Q: The target is benzil reductase ((S)-benzoin forming) from Paenibacillaceae.

Target sequence: MSGSHFIITGTSKGIGEQLAYMLLEKGHIVHGIARGTPERLGTHSNYRHHKYNLNDTLGLEELMDHIFEEIDPDHADRICLINNASMLEPLKAIELCDATDIHMNVQISLIAPMILTSCFIKKTEKLSIRKKIINISSGSGAYPAPTMSVYCTAKAGINMFTQSVGAEQKNRKNPVEIIAVNPGMVDTEMQRLARGKNEQEFEMAKAFTHAFESGQLLSTEEIGAHLLHIIDKNFESGSIVNYDEI

Starting minibinder: MSEDDELIELLIELGESVKARSDSPILLFLAQIMIDLAEQGRDTKDEKEKEKLIKNGFTVLDAIFEAYYNGE

In silico complex, binder last:
Amino acid sequence: MSGSHFIITGTSKGIGEQLAYMLLEKGHIVHGIARGTPERLGTHSNYRHHKYNLNDTLGLEELMDHIFEEIDPDHADRICLINNASMLEPLKAIELCDATDIHMNVQISLIAPMILTSCFIKKTEKLSIRKKIINISSGSGAYPAPTMSVYCTAKAGINMFTQSVGAEQKNRKNPVEIIAVNPGMVDTEMQRLARGKNEQEFEMAKAFTHAFESGQLLSTEEIGAHLLHIIDKNFESGSIVNYDEI
Amino acid sequence: MSEDDELIELLIELGESVKARSDSPILLFLAQIMIDLAEQGRDTKDEKEKEKLIKNGFTVLDAIFEAYYNGE
């Protein structure tokens, strides 16, 4: 089957499920990695479900071997890995966090994307087709907050990892475009990479407050459309992409 | 009122709106942390500390966003 293949973690709900659905509706092939399968994904002929608990990071190489057996490289025109799965908890002062919860967060939110990225690059190194890795990140990776030390650490780690891997791709024969995406607000009027920090934050807070109070908050469909645009756009490998990039 | 003072008041307003419209324990908790950070920013006269507290508040807002859109 020719076309684009997407490997997406966290397809059981939320943004990952919505993005997977939109990609399927465009005729793409989606390999979902999650514990459960939403009905609208499972009934789609192009959806390939891989039931997996991402806390088990040592099994991920074998999982990727299996997924790549289902991809015909001679008939794929693009392969994309989307590391979307993450974990918010624990949300406590560090001395109150259970070690099990700390371990689980870092496994799901940081180690799993790193291992999947390693496998993806190794398995696609000889392919000259378009290859892209998108790490779903957060502004929390740049600025700390109390009670969020584990979550912020994992997001900062993903950002640094993305930049480092991107730097490795620069002179490769068959490079991968790897980016991190902060899928926050979709205010396309803001062109803010080099601007004063407060203008972007001001417009984001105002827009979110208004939408939340009026019950008109952006839908998951609108967030998914933003991500589709980023998927199709070209970025320098290692880029951290904010919502103002649209 | 300064731009930073306006940001502080917006963060408080947003946090109160989240608390008024959500039953999610995670959203309620994050909203209160965001309000607390913004209120600390309101009470400080050190402009660098105020800026830091505002950025910390936006870190919490990003987490509120993730929690909301992933069904928390």

A: All structures and outcomes here are computed predictions, with no binding measurements behind them.

Q: Before I order the binder with Val18Ile, Phe58Tyr and Ile64Val, is binding predicted to suffer?

A: No, the mutant is essentially neutral. In the first helix, Ile18 meets target Phe212 just as valine does. In the third, Tyr58 trades target Glu201, Met204 and Ala205 for Met190, and the shorter Val64 loses target Phe208. The parent sequence stays.

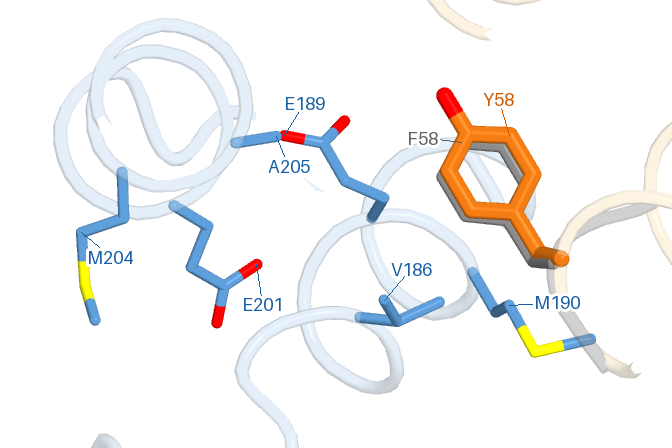
Phe58Tyr near target Met190, Glu201 and Met204, with the old side chain gray, the new one orange and target residues blue. Only one of the repeated predictions is pictured each time, with dashes for its possible hydrogen bonds; the text goes by what most predictions agree on, which may be fewer bonds.

Q: After Glu6Arg, Leu37Met and Thr59Ile, is the binder expected to bind more or less avidly?

A: Less avidly, it seems, and no reliable bound structure emerges. In the parent sequence, Glu6 touches target Phe202, Leu37 touches target Pro146, and Thr59 hydrogen-bonds to the target's Tyr143 backbone. Isoleucine cannot make that side-chain bond, but the cause remains open.

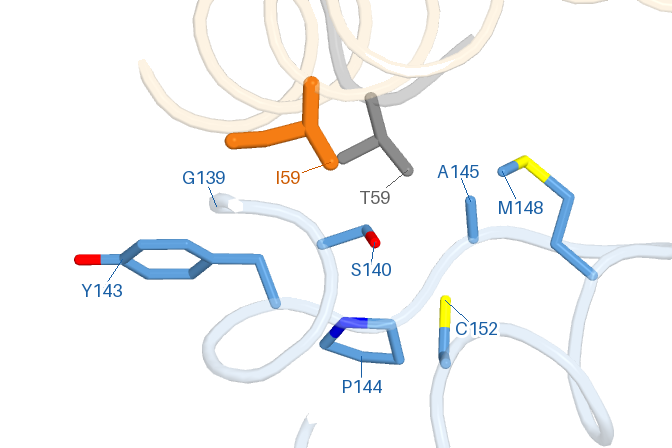
Thr59Ile beside target Ser140, Tyr143 and Pro144.

Q: I'm considering Phe58Leu with Ala63Ile. Is predicted binding better or worse than the parent sequence's?

A: Worse; it drops. Leu58 keeps only target Glu201. Ile63 adds target Ser140 to alanine's partners, Met148 and Tyr151, while binder Glu66 loses its salt bridge to target Lys155. A branched side chain at 63 may crowd this polar site.

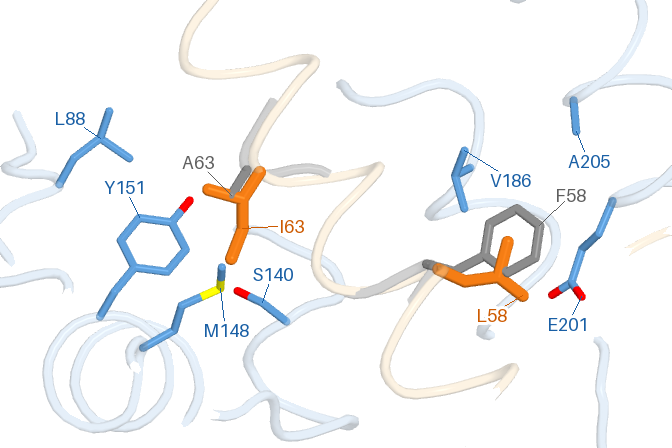
Ala63Ile and Phe58Leu with target Met148, Tyr151 and Glu201.

Q: Evaluate Glu3Lys, Leu14Phe and Ile33Leu: a better, worse or equivalent binder in the prediction?

A: Better, and this mutant becomes the parent sequence. Phe14 keeps target Thr209 and exchanges Phe208 for Phe212, ring against ring. In the middle helix, Leu33 settles against target Met148, where isoleucine only grazes Pro146 and Thr147. Lys3 gives up target Asn198 and merely brushes Gly196. Improved hydrophobic fit is a plausible reason, though no change is tested alone.

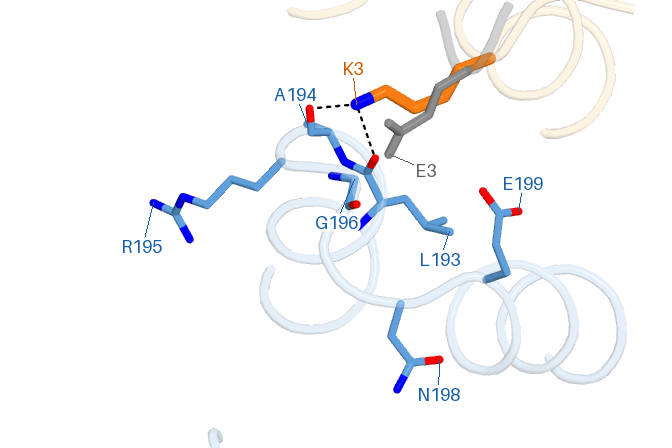
Glu3Lys near target Gly196 and Asn198.

Q: Do Glu13Leu, Asp62Asn and Phe65Ile make it a weaker binder in the model?

A: Yes, weaker. Leu13 keeps target Thr209 and adds Glu213, but Asn62 loses aspartate's hydrogen bonds to the backbone of target Gly139 and Ser140. Ile65 holds only target Phe208, whereas phenylalanine also reaches Val186 and Leu217. Either third-helix loss could matter.

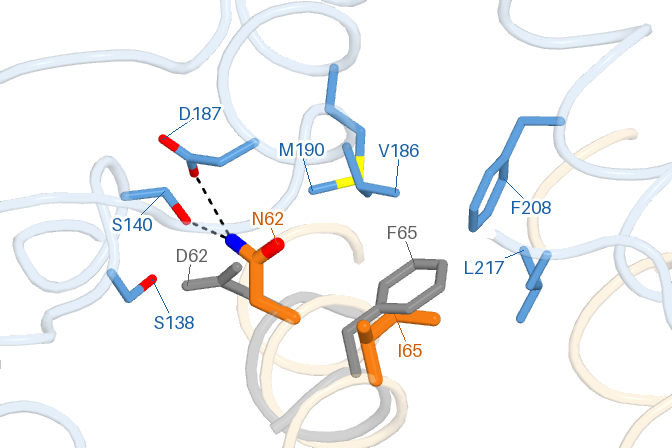
Asp62Asn and Phe65Ile with target Ser140, Val186, Phe208 and Leu217.

Q: Would Glu13Phe, Leu33Val and Lys55Gln hurt predicted binding?

A: Yes, it suffers badly. Phe13 and Gln55 keep their predecessors' target partners, Thr209 and Tyr143. Val33, however, falls away from target Met148, and binder Asn56 lets go of target Pro144 and Pro146. Valine may be too short to support the packing on this loop.

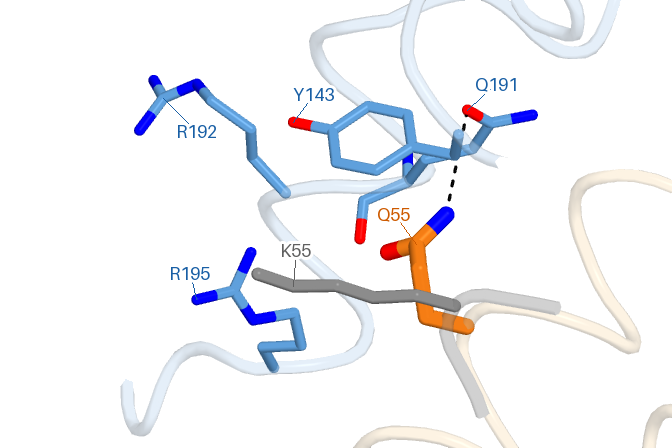
Lys55Gln beside target Tyr143.

Q: With Leu10Ala, Leu37Phe and Ala67Ser, is modelled binding more or less avid?

A: Less avid, it seems. Ala10 retains target Ala205 but loses Lys206, while Ser67, like alanine, hardly reaches target Leu88. Phe37 adds target Ala145 to Pro146, yet binder Asn56 and Phe29 lose contacts with that same loop. The larger ring may disturb its neighbors.

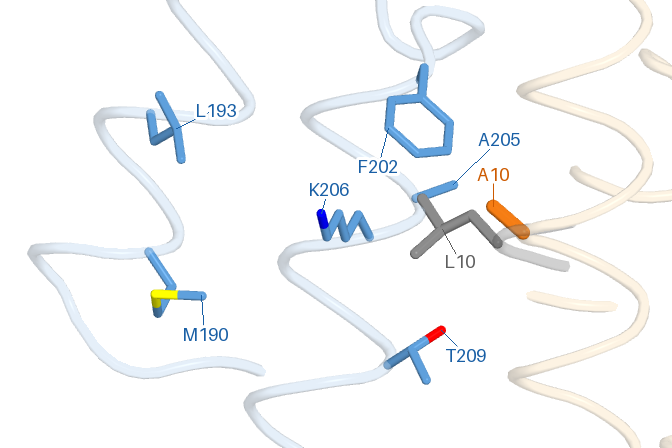
Leu10Ala near target Ala205 and Lys206.

Q: I'm deciding on Lys3Met, Phe14Gln and Asp62Asn. Should I expect better or worse binding?

A: Worse, and the binder shifts on the target. Met3 moves from target Gly196 to Arg195, and the polar Gln14 keeps target Phe212 but loses Thr209. Asn62 again forfeits the backbone bonds, touching target Met185 instead. That repetition suggests a charged carboxylate suits the site, though asparagine never appears alone.

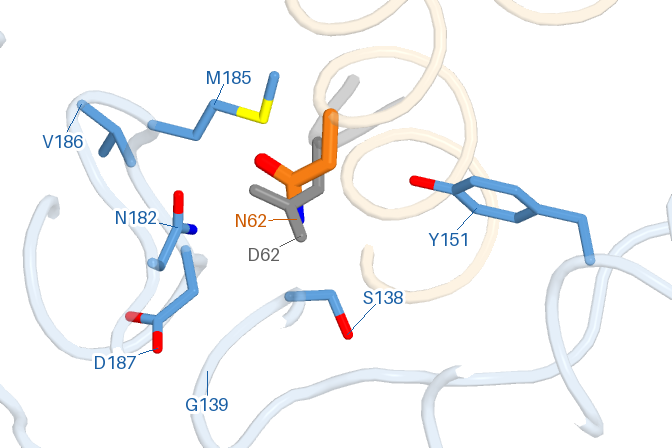
Asp62Asn among target Gly139, Tyr151 and Met185.

Q: How are Phe29Tyr and Asn56Gln predicted to fare: better, worse or equivalent?

A: Better, so both are carried forward. Tyr29, in the middle helix, still rests on target Leu91, and its added hydroxyl allows a hydrogen bond to target Thr147. The longer Gln56 gives up a bond to the target's Pro144 backbone but lies along Tyr143, Ala145 and Pro146. Both engage the same loop, and either could account for the gain.

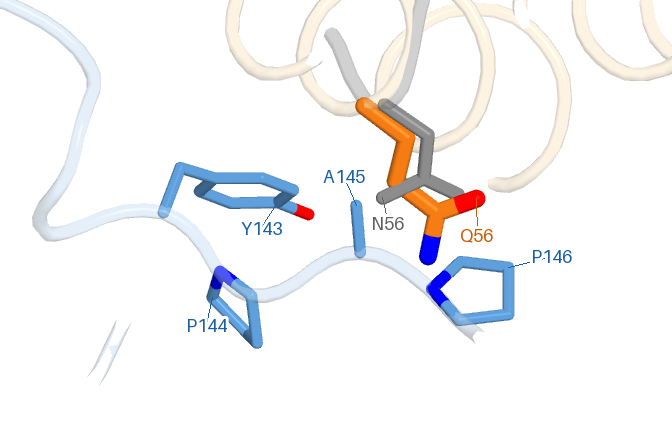
Asn56Gln along target Tyr143, Pro144, Ala145 and Pro146.

Q: Do Leu11Ile, Leu30Gln and Phe58Ile weaken predicted binding?

A: Yes, greatly. Ile11 moves closer to target Met190, which Ile58 touches as phenylalanine now does. Gln30 still meets target Leu91, but binder Tyr29 loses target Leu91 and Thr147, and binder Leu33 loses target Met148. A polar amide in this hydrophobic patch may loosen the middle helix's hold.

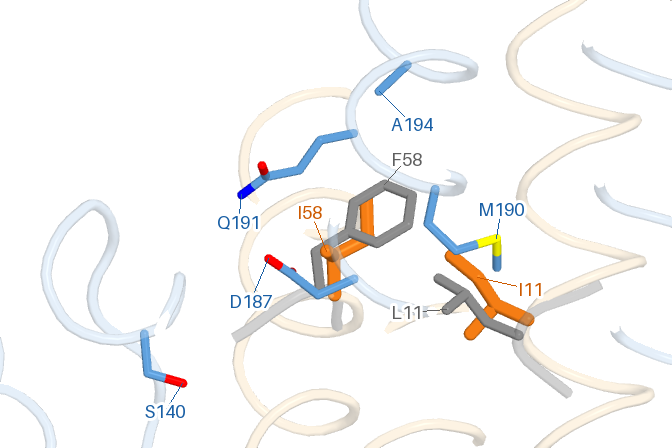
Phe58Ile and Leu11Ile around target Met190.

Q: Before I order Leu10Met, Arg21His and Thr59Val, is there a predicted cost to binding?

A: No, it's essentially neutral, and the parent sequence stands. Met10 leaves target Ala205 and Lys206 for Met190. His21 stays against target Glu213 without arginine's bonds to the target backbone. Val59 loses the hydroxyl's bond to target Tyr143 but fits against it, Ala145 and Met148, and bonds to target Ser140 through its own backbone. Size may matter more than the hydroxyl here, since valine matches threonine's shape and isoleucine is larger.

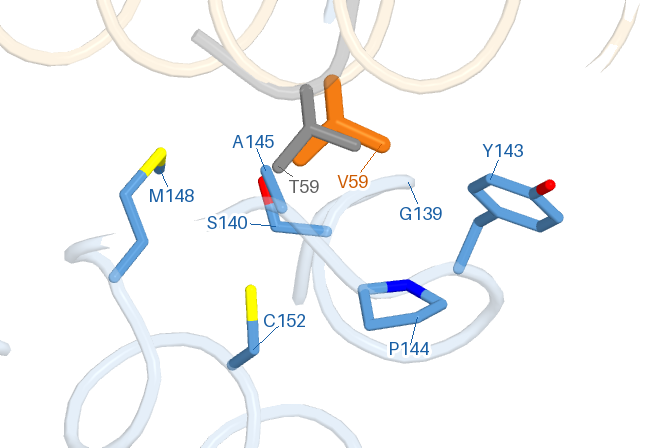
Thr59Val among target Ser140, Tyr143, Ala145 and Met148.

Q: After Lys3Tyr, Val60Trp and Phe65Tyr, is binding expected to be more or less avid?

A: Much less avid, it seems. Tyr3 trades target Gly196 for Arg195, Lys197 and Phe202, and Tyr65 trades target Val186 and Leu217 for Gly184, Met185 and Phe208. Trp60 keeps target Met148 and bonds to Pro146 and Thr147, but binder Tyr29, Leu33 and Leu37 all lose contacts with that loop. Tryptophan's bulk probably displaces them, so its new bonds come at a price.

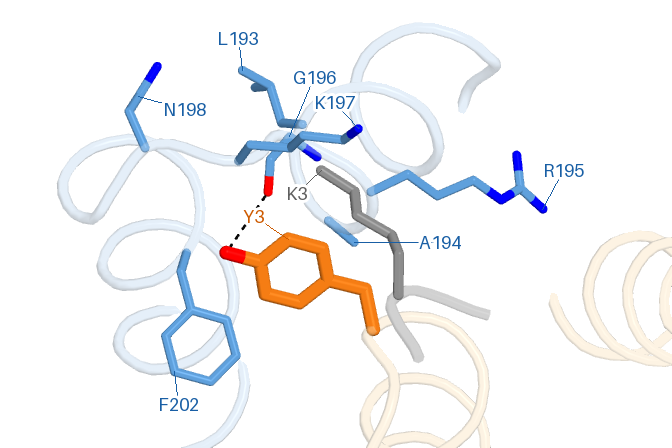
Lys3Tyr near target Arg195, Lys197 and Phe202.

Q: I'm weighing Gln56Phe with Phe58Met. Does the model put binding above or below the parent sequence's?

A: Neither, it's about the same, so they aren't kept. Phe56 covers glutamine's stretch of target loop plus Pro144, suggesting that a ring can serve there too. Met58 loses target Met190 and finds no lasting partner, hinting that this contact is dispensable.

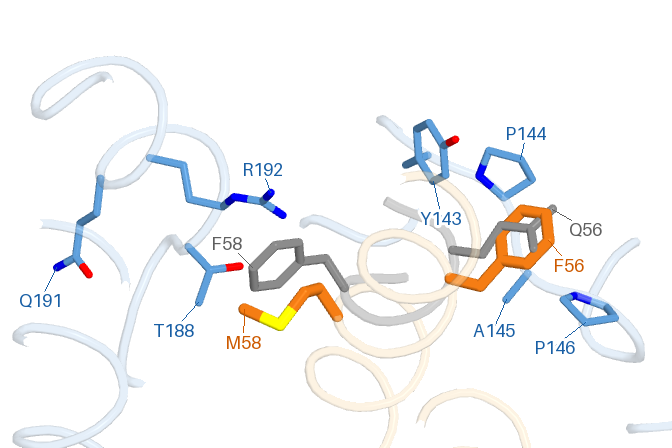
Gln56Phe and Phe58Met with target Tyr143, Pro146 and Gln191.

Q: Evaluate Lys55Tyr and Phe65His: is the predicted binder better, worse or equivalent?

A: Equivalent, leaving the parent sequence in place. Tyr55 keeps target Tyr143 and adds Ala194. His65 preserves phenylalanine's contacts with both target Val186 and Leu217, unlike isoleucine or tyrosine. A flat ring without a projecting hydroxyl may be what fits.

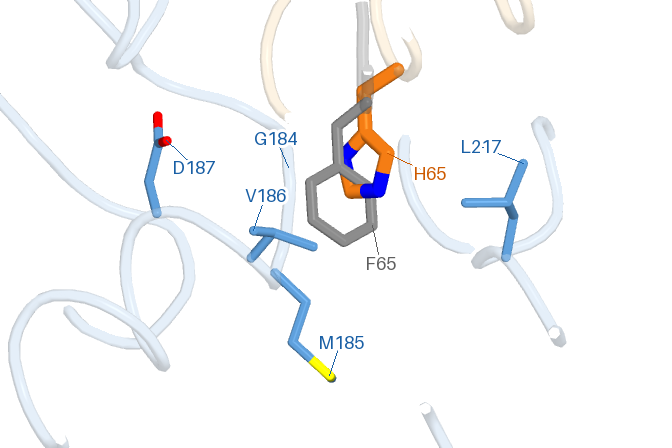
Phe65His with target Val186 and Leu217.

Q: Are Lys3Arg, Arg21His and Phe58Asn expected to make it a weaker binder?

A: No, a stronger one, and it becomes the parent sequence. Arg3 and Asn58 lose target Gly196 and Met190, respectively, with no stable replacements. His21 lies against target Phe212 and Glu213 in place of arginine's backbone bonds. Elsewhere, binder Glu9 and Glu13 gain target Ala205, and binder Leu10 gains target Phe208. The first helix may be seating better, but the contacts don't show which change is responsible.

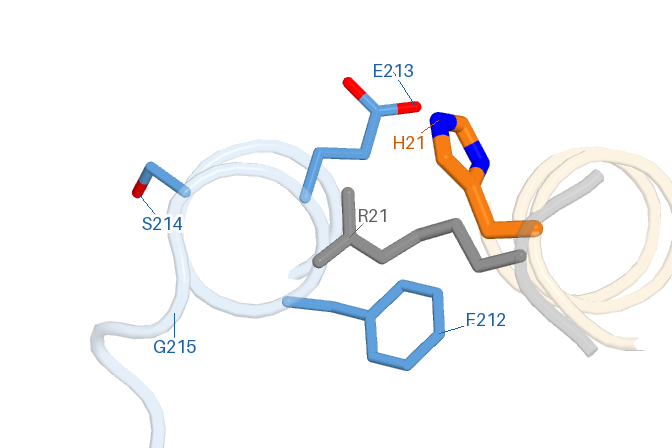
Arg21His beside target Phe212 and Glu213.

Q: Before Glu6Met, Phe14Ile and Phe65Met go on the order sheet, do they hurt modelled binding?

A: Yes, binding suffers. Met6 reaches target Phe202, where glutamate now has no firm contact. But Ile14 trades target Phe208 and Phe212 for Thr209, and Met65 keeps only target Val186, losing Met185, Phe208 and Leu217. Removing both rings probably leaves this hydrophobic surface poorly covered.

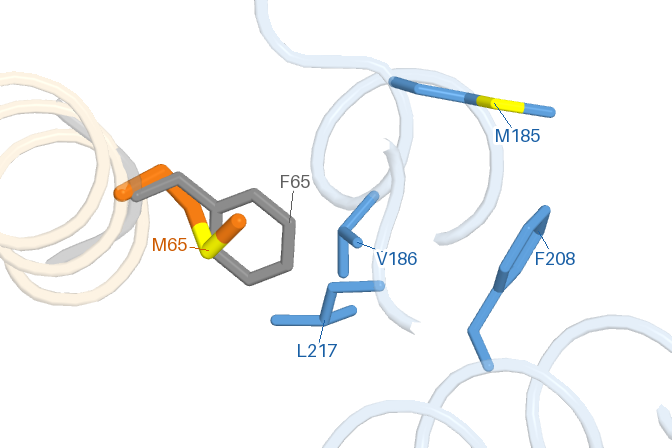
Phe65Met among target Met185, Val186, Phe208 and Leu217.

Q: Which design comes out best overall?

A: The one carrying Glu3Arg, Leu14Phe, Arg21His, Phe29Tyr, Ile33Leu, Asn56Gln and Phe58Asn relative to the start. Its predicted binding is far better, and its interface is modelled with confidence.

Final sequence: MSRDDELIELLIEFGESVKAHSDSPILLYLAQLMIDLAEQGRDTKDEKEKEKLIKQGNTVLDAIFEAYYNGE

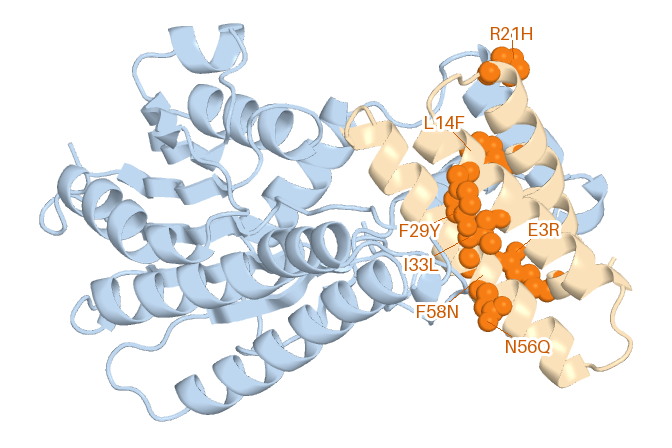
The final complex, with the target pale blue, the binder pale orange and side chains differing from the start as orange spheres.

Q: What does this target want from a binder?

A: The predictions favor three features, with the caution that every mutant combines changes.

The first is aromatic cover for the target surface around Val186, Phe208, Phe212 and Leu217. Binder Phe14 and Phe65 supply it, supported by Leu10 and Tyr68, and histidine appears tolerable at 65.

The second is a close fit to target Leu91 and the loop from Tyr143 to Met148. On the binder, that means hydrogen-bonding Tyr29, leucines at 30, 33 and 37, glutamine or phenylalanine at 56, and small branched residues at 59 and 60. Every large predicted drop includes losing the contact between binder position 33 and target Met148.

The third is polar anchoring by the last helix. Binder Asp62 bonds to the target's Ser140 backbone, and binder Glu66 to target Ser86, Tyr151 and Lys155. Binder Tyr69 and Asn70, never varied, bond to the backbones of target Leu218 and Ile15, respectively.

Binder positions 3 and 58 seem to need no target contact. The predictions argue against extra bulk at 37, 60 or 63, isoleucine at 59, a polar residue at 30, valine at 33, asparagine at 62, tyrosine at 65, and removing the rings at 14 or 65.